Improving a minibinder against a DUF3277 family protein, one variant at a time

The target is a DUF3277 family protein, and the sequence shown may be only one domain of it.

Target sequence: MTARPSFATYDPAEVYITFGGQPITGYADGTFVEIEFDEQQWNKVTGADGHTSRAKTNNYAGTITITLLATSAGNDILNSFWQADRRNNAGVVPISVLDKLGNTKWAAAYAWIRQMPTQGYSKETETREWVIDCAELLGSAGGNQIAS

Starting binder, 80 residues: SAAEMEREIALFYKTVLQDYEKFLEKRKNSSKEVRKVAVQSAQNEIKVVQKEIAEMKQAEDRELLRAEIAKLEAKIKEVQ

Structure prediction before any mutation:
Amino acid sequence: MTARPSFATYDPAEVYITFGGQPITGYADGTFVEIEFDEQQWNKVTGADGHTSRAKTNNYAGTITITLLATSAGNDILNSFWQADRRNNAGVVPISVLDKLGNTKWAAAYAWIRQMPTQGYSKETETREWVIDCAELLGSAGGNQIAS
Amino acid sequence: SAAEMEREIALFYKTVLQDYEKFLEKRKNSSKEVRKVAVQSAQNEIKVVQKEIAEMKQAEDRELLRAEIAKLEAKIKEVQ
Repeated sequence: MTARPSFATYDPAEVYITFGGQPITGYADGTFVEIEFDEQQWNKVTGADGHTSRAKTNNYAGTITITLLATSAGNDILNSFWQADRRNNAGVVPISVLDKLGNTKWAAAYAWIRQMPTQGYSKETETREWVIDCAELLGSAGGNQIAS
Repeated sequence: SAAEMEREIALFYKTVLQDYEKFLEKRKNSSKEVRKVAVQSAQNEIKVVQKEIAEMKQAEDRELLRAEIAKLEAKIKEVQ
């Protein structure tokens, strides 16, 4: 008997990030996007008599961290929102992350740049790590398996 | 299936466009500069979604997104 092989495709060029309706490109070659919730979703409690319960935190605030090559035009886009925020409190916009070849989809209606990344310069092309705070992250995690 | 993946992408963008409608509603009484950035962001997202529509094979998926774009365009006019 032969096992049926499974098959999945991942392509970083098919991971689409938009910030304020502007596509962000020019990803670093390591980890270029990270999505993280601020807290765990459940707190487990075991009482003195050994009964266990859980309490929902209901906190879906989190961060999306985008790491770009220092030469990327994405830095200009993110800088423009940072400047609008600094000057006019105008840098709160939606963000989305979509893996078009997979099931992972994340979005936040209210996102803003936490801080200007460190501006390092060296002989080699450096990276810029943009930390985006999100008031409420909604979406799903998933794989890249082809559905049968 | 390819059709199921396309439908999931369409539903995701529907949610994103609805988020822009809410985002604009909260900005309608904001300063001129805040409204300007909000409107430009929404207009740019419409362009992103219109590009995605051009690649969709199912008429139902395209019409779903076109309807949401029309709602967002109306909200943009209201906030401008």

Every structure and outcome described here was computed by a structure prediction model, and none has been tested in the laboratory.

The first variant carried a single replacement, F23Y, in the binder's first helix. It outperformed the starting design in silico and became the incumbent. Phe23 had packed against the target's Val92, Val93, Pro94 and Tyr110. Tyr23 kept all four contacts and added a hydrogen bond to the backbone of Val92, while the binder's Arg27 also came to rest on Val92. The likely reason is that tyrosine keeps the aromatic ring and adds a polar hydroxyl.

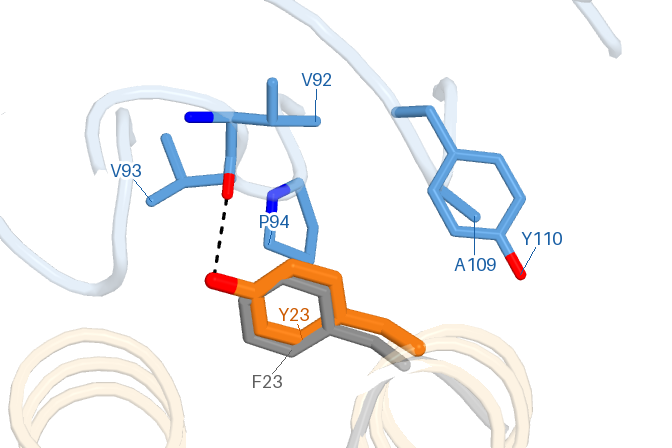
F23Y, with the old side chain in gray, the new one in orange and the target's Val92, Val93, Pro94, Ala109 and Tyr110 in blue. Throughout, dashed lines are the polar contacts of just the one model drawn; a bond that most other predictions lack is treated as absent in the text.

The next variant combined F12R, Y13F and Y20E in helix 1 with E52L in helix 2. It ranked far lower than the incumbent, which was kept. Phe12 had packed on the target's Ser96, Leu98, Lys105, Trp106 and Ala107, Tyr13 on Leu98, and Tyr20 on Pro94 with a hydrogen bond to the backbone of Gly21. Glu52 had formed a salt bridge with the target's Lys100. The model found no reliable placement for the variant, so its new contacts cannot be read. An uncharged leucine cannot form that salt bridge, but the four replacements cannot be judged separately.

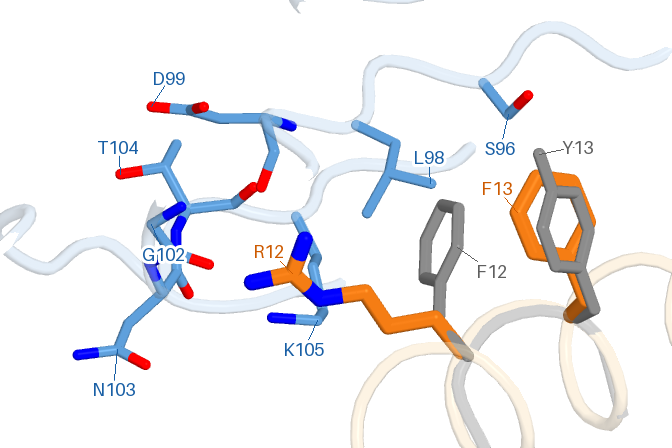
F12R and Y13F laid onto the earlier design's pose, near the target's Ser96, Leu98, Lys105 and neighboring residues.

Another four-part variant joined E8M, F12I and Y23F in helix 1 with N44F in helix 2. The calculation strongly disfavored it, and the incumbent stood. Glu8 had made only slight contact with the target's Lys105, and Asn44 had packed on Gly21. Phe12 and Tyr23 had held the broader contacts already described. Again the placement was unreliable. Phenylalanine at 23 has no hydroxyl with which to bond to Val92, though that alone need not account for so large a drop.

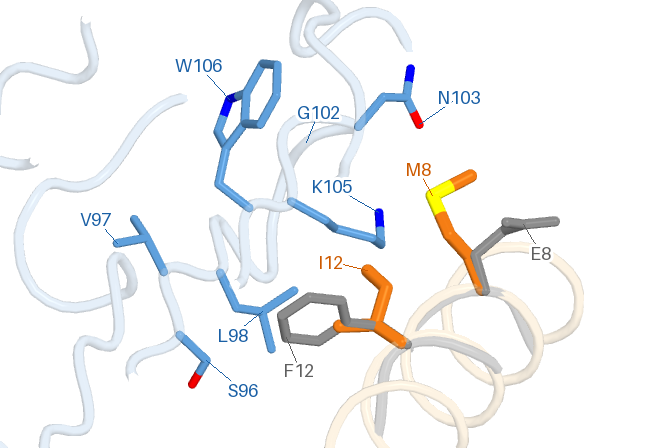
E8M and F12I laid onto the earlier design's pose, near the target's Ser96, Leu98, Lys105 and Trp106.

I9L/Y20F made two conservative replacements in helix 1. The pair underperformed in silico, and the incumbent was retained. Leu9 still packed on the target's Leu98 but lost the contact Ile9 had made with Lys100. Phe20 still packed on Pro94 but gave up the hydrogen bond to the backbone of Gly21, and the binder's Glu45 lost its hydrogen bond to Thr18. The missing hydroxyl at position 20 probably contributed, although the change at 9 came with it.

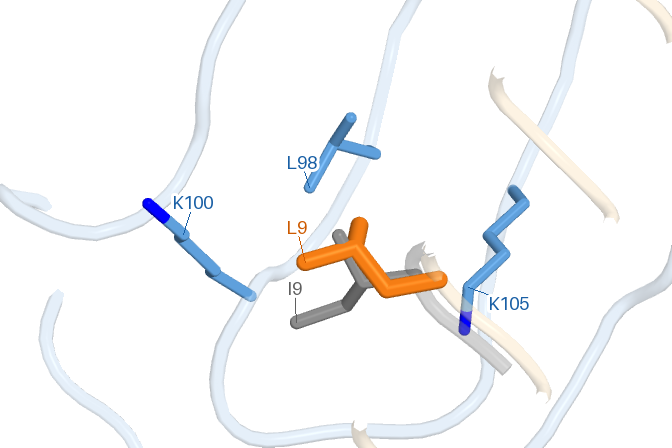
I9L, near the target's Leu98, Lys100 and Lys105.

Y20S changed position 20 alone. Its predicted affinity fell sharply, leaving the incumbent in place. Ser20 made only faint contact with the target's Pro94 and no longer bonded to the backbone of Gly21. Glu45's hydrogen bond to Thr18 was lost as well. Serine is much smaller than tyrosine and has no ring, which plausibly explains the lost packing.

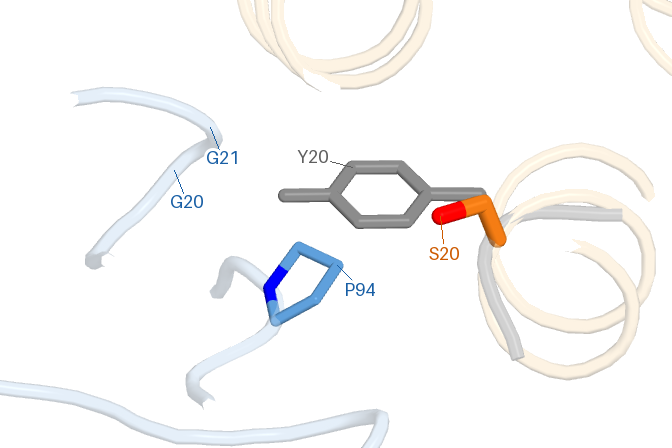
Y20S, near the target's Gly20, Gly21 and Pro94.

E8I/Y20H paired two helix 1 replacements. The variant was predicted to be severely damaging, so the incumbent did not change. Ile8 touched the target's Lys105 as lightly as Glu8 had. His20 still packed on Pro94, but the hydrogen bond to Gly21 was absent. Elsewhere, the binder's Met5 lost Leu101 and Arg27 lost Val92, while Val16 gained packing on Ser96 and Glu45 on Thr18. The loss at Gly21 recalls the other changes at position 20, but this pair does not isolate it.

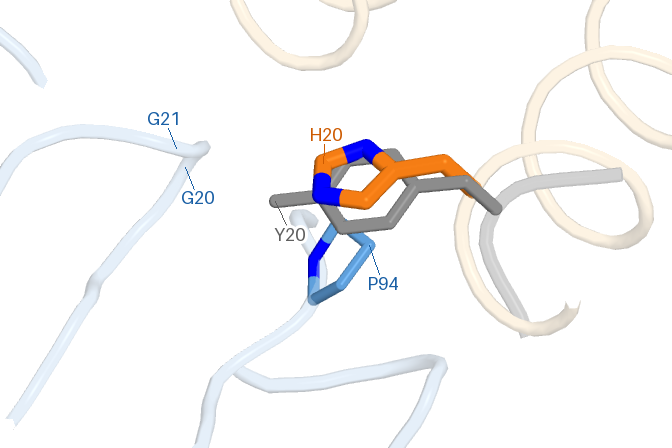
Y20H, near the target's Gly20, Gly21 and Pro94.

E33K reversed a charge near the start of helix 2. It was predicted to be tolerated, ranking level with the incumbent, which was not replaced. Both Glu33 and Lys33 packed on the target's Asn88, and Val16 gained a contact with Ser96. Because asparagine is uncharged, the sign of the charge opposite it may matter little.

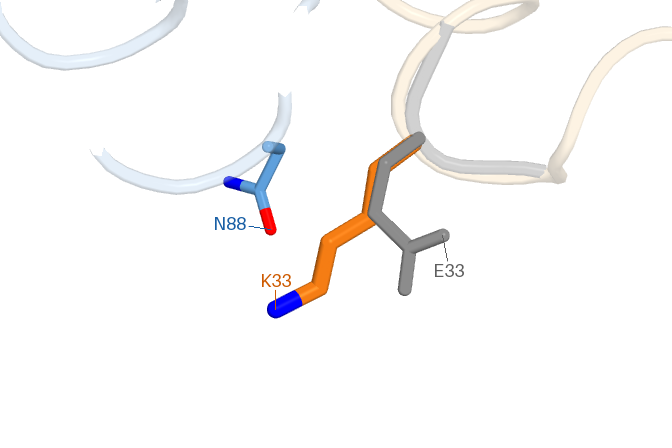
E33K, near the target's Asn88.

E45R reversed another helix 2 charge. This one ranked far below the incumbent, which remained the design to beat. Glu45 had bonded to the target's Thr18 and packed on Gly21. Arg45 kept the hydrogen bond but lost the packing. That single lost contact seems too small to explain the whole drop, and the remaining contacts offer no clear reason.

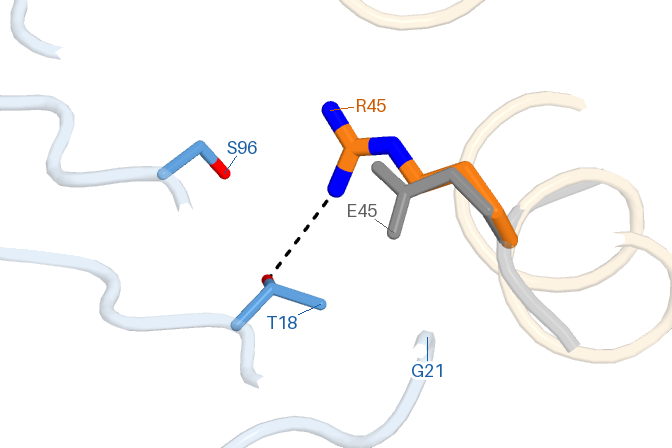
E45R, near the target's Thr18, Gly21 and Ser96.

E52D/E55Y altered two acids in helix 2, both of which had formed salt bridges with the target's Lys100. The result was about even with the incumbent, so nothing was carried forward. Asp52 preserved its salt bridge, whereas Tyr55 made no lasting contact with the target. One acid facing Lys100 may therefore be enough, although the two replacements were tried only together.

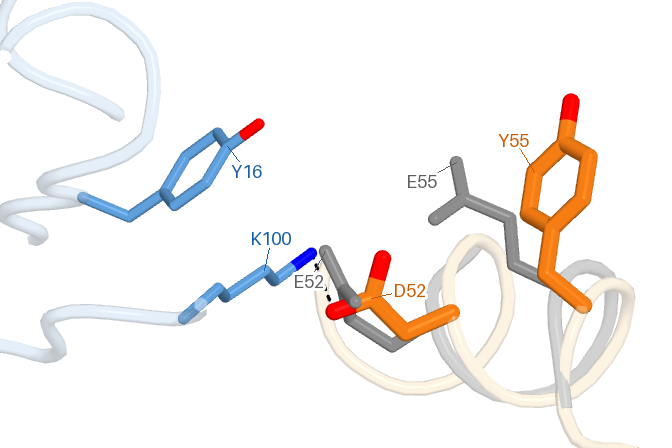
E52D and E55Y, near the target's Tyr16 and Lys100.

M5R/D19N changed two positions in helix 1. The variant was predicted to be advantageous and became the new incumbent. Met5 had packed on the target's Leu101 and Ile146. Arg5 instead formed hydrogen bonds to the backbone of Asp99, Lys100 and Gly102, despite lying near the like-charged Lys105. Asn19 packed on Ala109, just as Asp19 had. The new hydrogen bonds are a plausible source of the gain, but D19N cannot be excluded as a contributor.

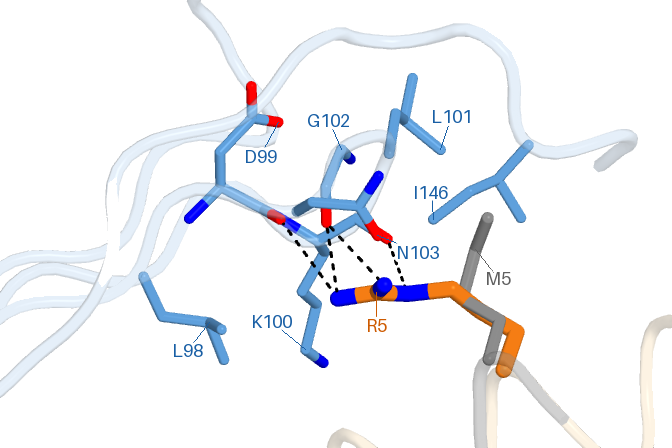
M5R, near the target's Asp99, Lys100, Leu101, Gly102 and Ile146.

N19L placed a greasy side chain at position 19. Its predicted affinity was essentially unchanged, and the incumbent stayed. Asn19 had packed only on the target's Ala109, while Leu19 also reached Ala107, Ala108 and Leu138. Such contacts between nonpolar groups would ordinarily be welcome, and the contacts do not show why they brought no gain.

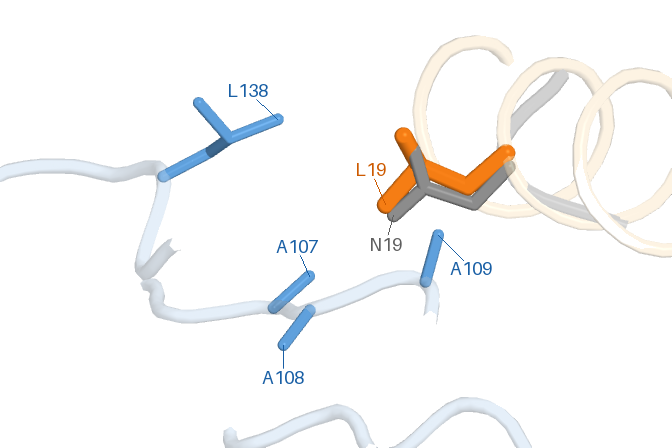
N19L, near the target's Ala107, Ala108, Ala109 and Leu138.

E8Q/F12M/Y13S/Y23W replaced four helix 1 residues at once. The calculation ranked it far lower, and the incumbent was kept. The binder shifted on the target. Met12 held Lys105 and Trp106 and picked up Leu138 and Gly139, but lost Ser96, Leu98 and Ala107. Ser13 exchanged packing on Leu98 for a hydrogen bond to Lys105. Trp23 kept its bond to the backbone of Val92 but no longer packed on Val92 or Tyr110, and Gln8 made no steady contact. Helix 2 lost Glu33's contact with Asn88 and Val34's with Ala90. With the whole pose moved, no one replacement can be blamed.

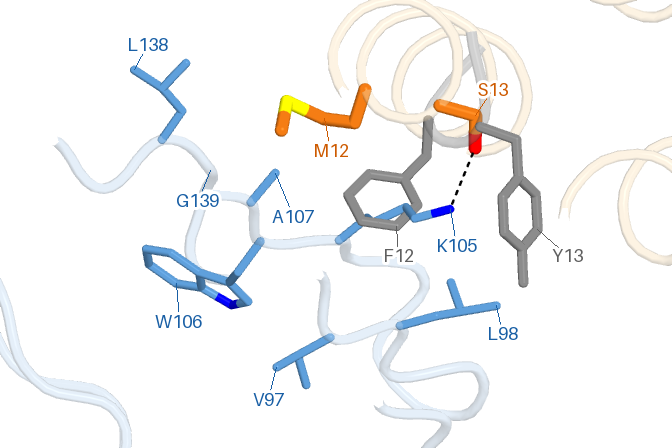
F12M and Y13S, near the target's Leu98, Lys105, Trp106, Leu138 and Gly139.

N19W put the largest natural side chain at position 19. It was predicted to be strongly damaging, and the incumbent held its place. Trp19 packed on the target's Ala107, Ala108, Ala109 and Leu138, the same four residues that leucine had reached. This time, however, Arg27 lost Val92 and Glu45 lost its hydrogen bond to Thr18, although Ile9 gained Leu98 and Lys26 gained a hydrogen bond to Tyr110. Tryptophan's greater bulk may have disturbed contacts elsewhere.

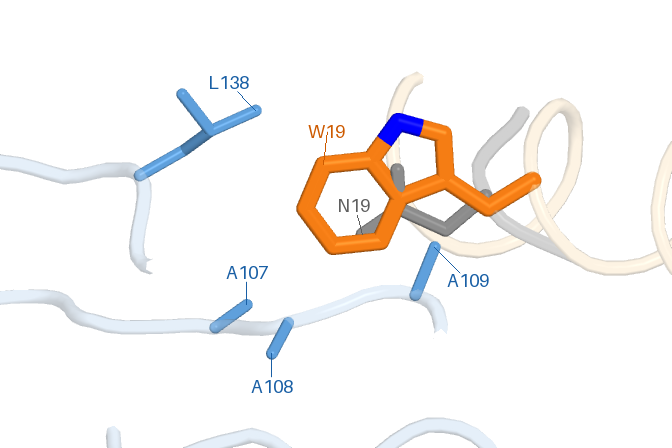
N19W, near the target's Ala107, Ala108, Ala109 and Leu138.

V16S exchanged a nonpolar helix 1 residue for a small polar one. It ranked lower than the incumbent, which was retained. Val16 had only grazed the target's Ser96 and Ala107, and Ser16 made no steady contact. The wider losses were in the binder's Phe12, which no longer packed on Trp106 or Ala107, and in Glu45, whose hydrogen bond to Thr18 disappeared. Serine's smaller, more polar side chain may suit this largely nonpolar area less well.

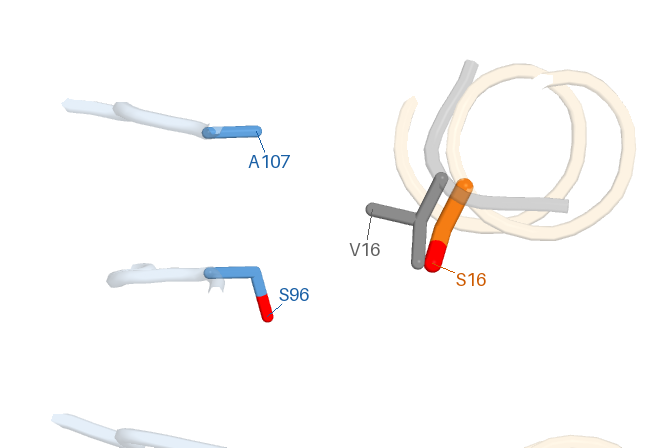
V16S, near the target's Ser96 and Ala107.

F12H/R27Y/S41P/E45R spread four replacements over both contacting helices. The combination fared far worse in the calculation, and the incumbent survived. His12 kept the target's Leu98 and Lys105 but lost Ser96, Trp106 and Ala107. Tyr27 formed a hydrogen bond to the backbone of Val92, while Tyr23 lost its own bond there. Pro41 packed on Gly20 and Phe81 without Ser41's hydrogen bond to the backbone of Gly20. Arg45 bonded to Thr18 and packed on it, but lost Gly21. E45R had been strongly disfavored alone, so it probably contributed here; the shares of the others are unknown.

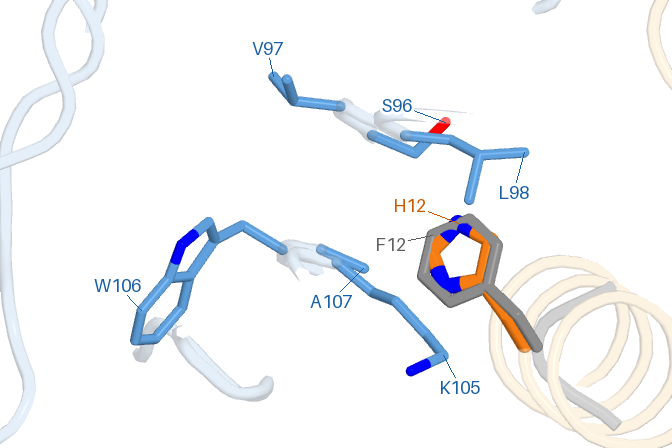
F12H, near the target's Ser96, Leu98, Lys105, Trp106 and Ala107.

S1G/R27F/V34I/A67K touched the binder's first residue, helices 1 and 2, and the third helix. The set outperformed the incumbent in silico and took its place. Gly1 gained a backbone-to-backbone hydrogen bond with the target's Ala147, where Ser1 had made no steady contact. Phe27 packed on Val92 and Tyr110, whereas Arg27 had reached only Val92. Ile34 kept Ala90 and added Asn89. Neither Ala67 nor Lys67 met the target. Larger nonpolar side chains at 27 and 34 plausibly helped, but the gain belongs to the set.

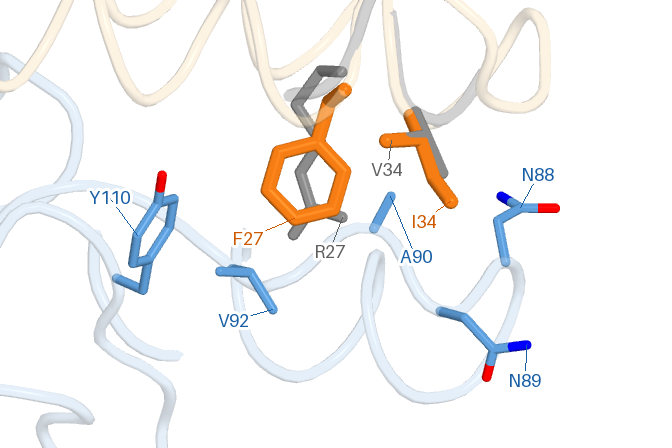
R27F and V34I, near the target's Asn88, Asn89, Ala90, Val92 and Tyr110.

F12E/K26Y made two replacements in helix 1. Predicted affinity decreased greatly, and the incumbent was kept. Glu12 still packed on the target's Leu98 and Lys105 but lost Ser96, Trp106 and Ala107. Tyr26 packed on Tyr110 as Lys26 had, while Gly1 lost its hydrogen bond with Ala147. A charged side chain is probably a poor substitute for phenylalanine beside Trp106 and Ala107, though K26Y was changed too.

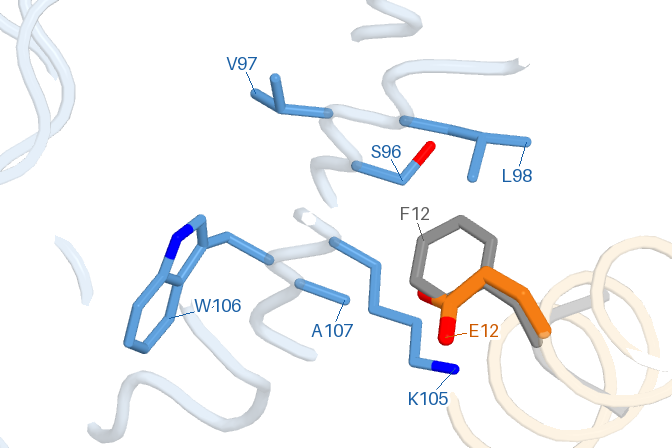
F12E, near the target's Ser96, Leu98, Lys105, Trp106 and Ala107.

R5M/Y23A/A59P/D61S combined two helix 1 replacements with two in helix 3. It ranked about level with the incumbent, which was not displaced. Arg5 had bonded to the backbone of the target's Gly102 and Gln145; Met5 packed on Leu101 instead. Ala23 kept only Pro94, losing the hydrogen bond to Val92 and the packing on Val92, Val93 and Tyr110. Positions 59 and 61 had no steady contact before or after. Phe12 gained Val97, Val16 gained Ser96 and Asn19 gained Pro94, while Phe27 lost Tyr110. These gains may have offset the losses, but the contacts do not settle why so much could be given up at so little predicted cost.

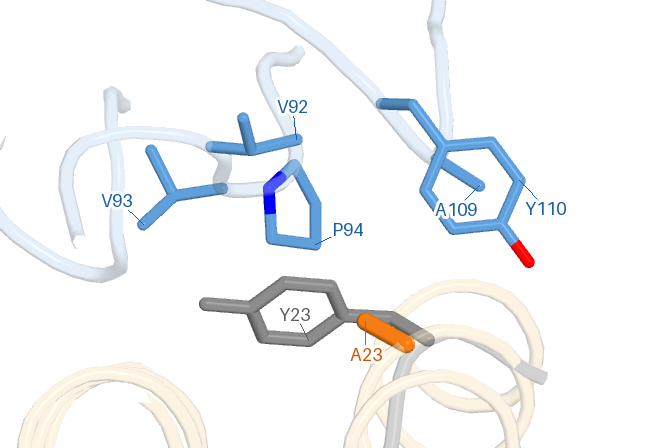
Y23A, near the target's Val92, Val93, Pro94, Ala109 and Tyr110.

No further variants were tried. The overall best was the one that introduced S1G/R27F/V34I/A67K on top of F23Y and M5R/D19N, and it ranked far above the starting design.

Best design: GAAEREREIALFYKTVLQNYEKYLEKFKNSSKEIRKVAVQSAQNEIKVVQKEIAEMKQAEDRELLRKEIAKLEAKIKEVQ

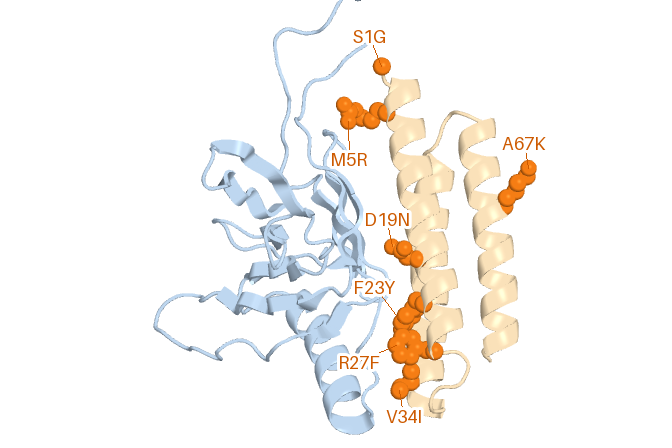
The whole final complex, with the target in pale blue, the binder in pale orange and the side chains that differ from the start as orange spheres.

The predictions favor a binder that lays two helices on this target, with helix 1 carrying much of the contact. At position 12 they favor phenylalanine, against the target's Ser96, Leu98, Lys105, Trp106 and Ala107. Arginine, isoleucine, methionine, histidine and glutamate all appeared in variants that ranked far lower, though always alongside other changes. Position 20 wants tyrosine, which combines packing on Pro94 with a hydrogen bond to the backbone of Gly21. Serine alone was strongly disfavored, and no variant with phenylalanine, histidine or glutamate there held its rank.

At position 23, tyrosine beat phenylalanine in a direct comparison, yet alanine was tolerated within a larger set, so its importance remains uncertain. Position 16 favors valine over serine. Position 19 accepted asparagine or leucine but not bulky tryptophan. Arginine at 5 can bond to the target's backbone, although methionine returned there without a net loss in a combined variant. Nonpolar side chains at 27 and 34, and glycine at 1, belong to a favorable set whose members were never separated.

On helix 2, glutamate at 45 is worth keeping near Thr18 and Gly21, since arginine was strongly disfavored. An acid at 52 suits the positively charged Lys100, and aspartate appeared able to serve there too. Position 33 tolerated either charge. The main things to avoid, as far as these predictions go, are losing the aromatic residues at 12 and 20, reversing the charge at 45 and crowding position 19.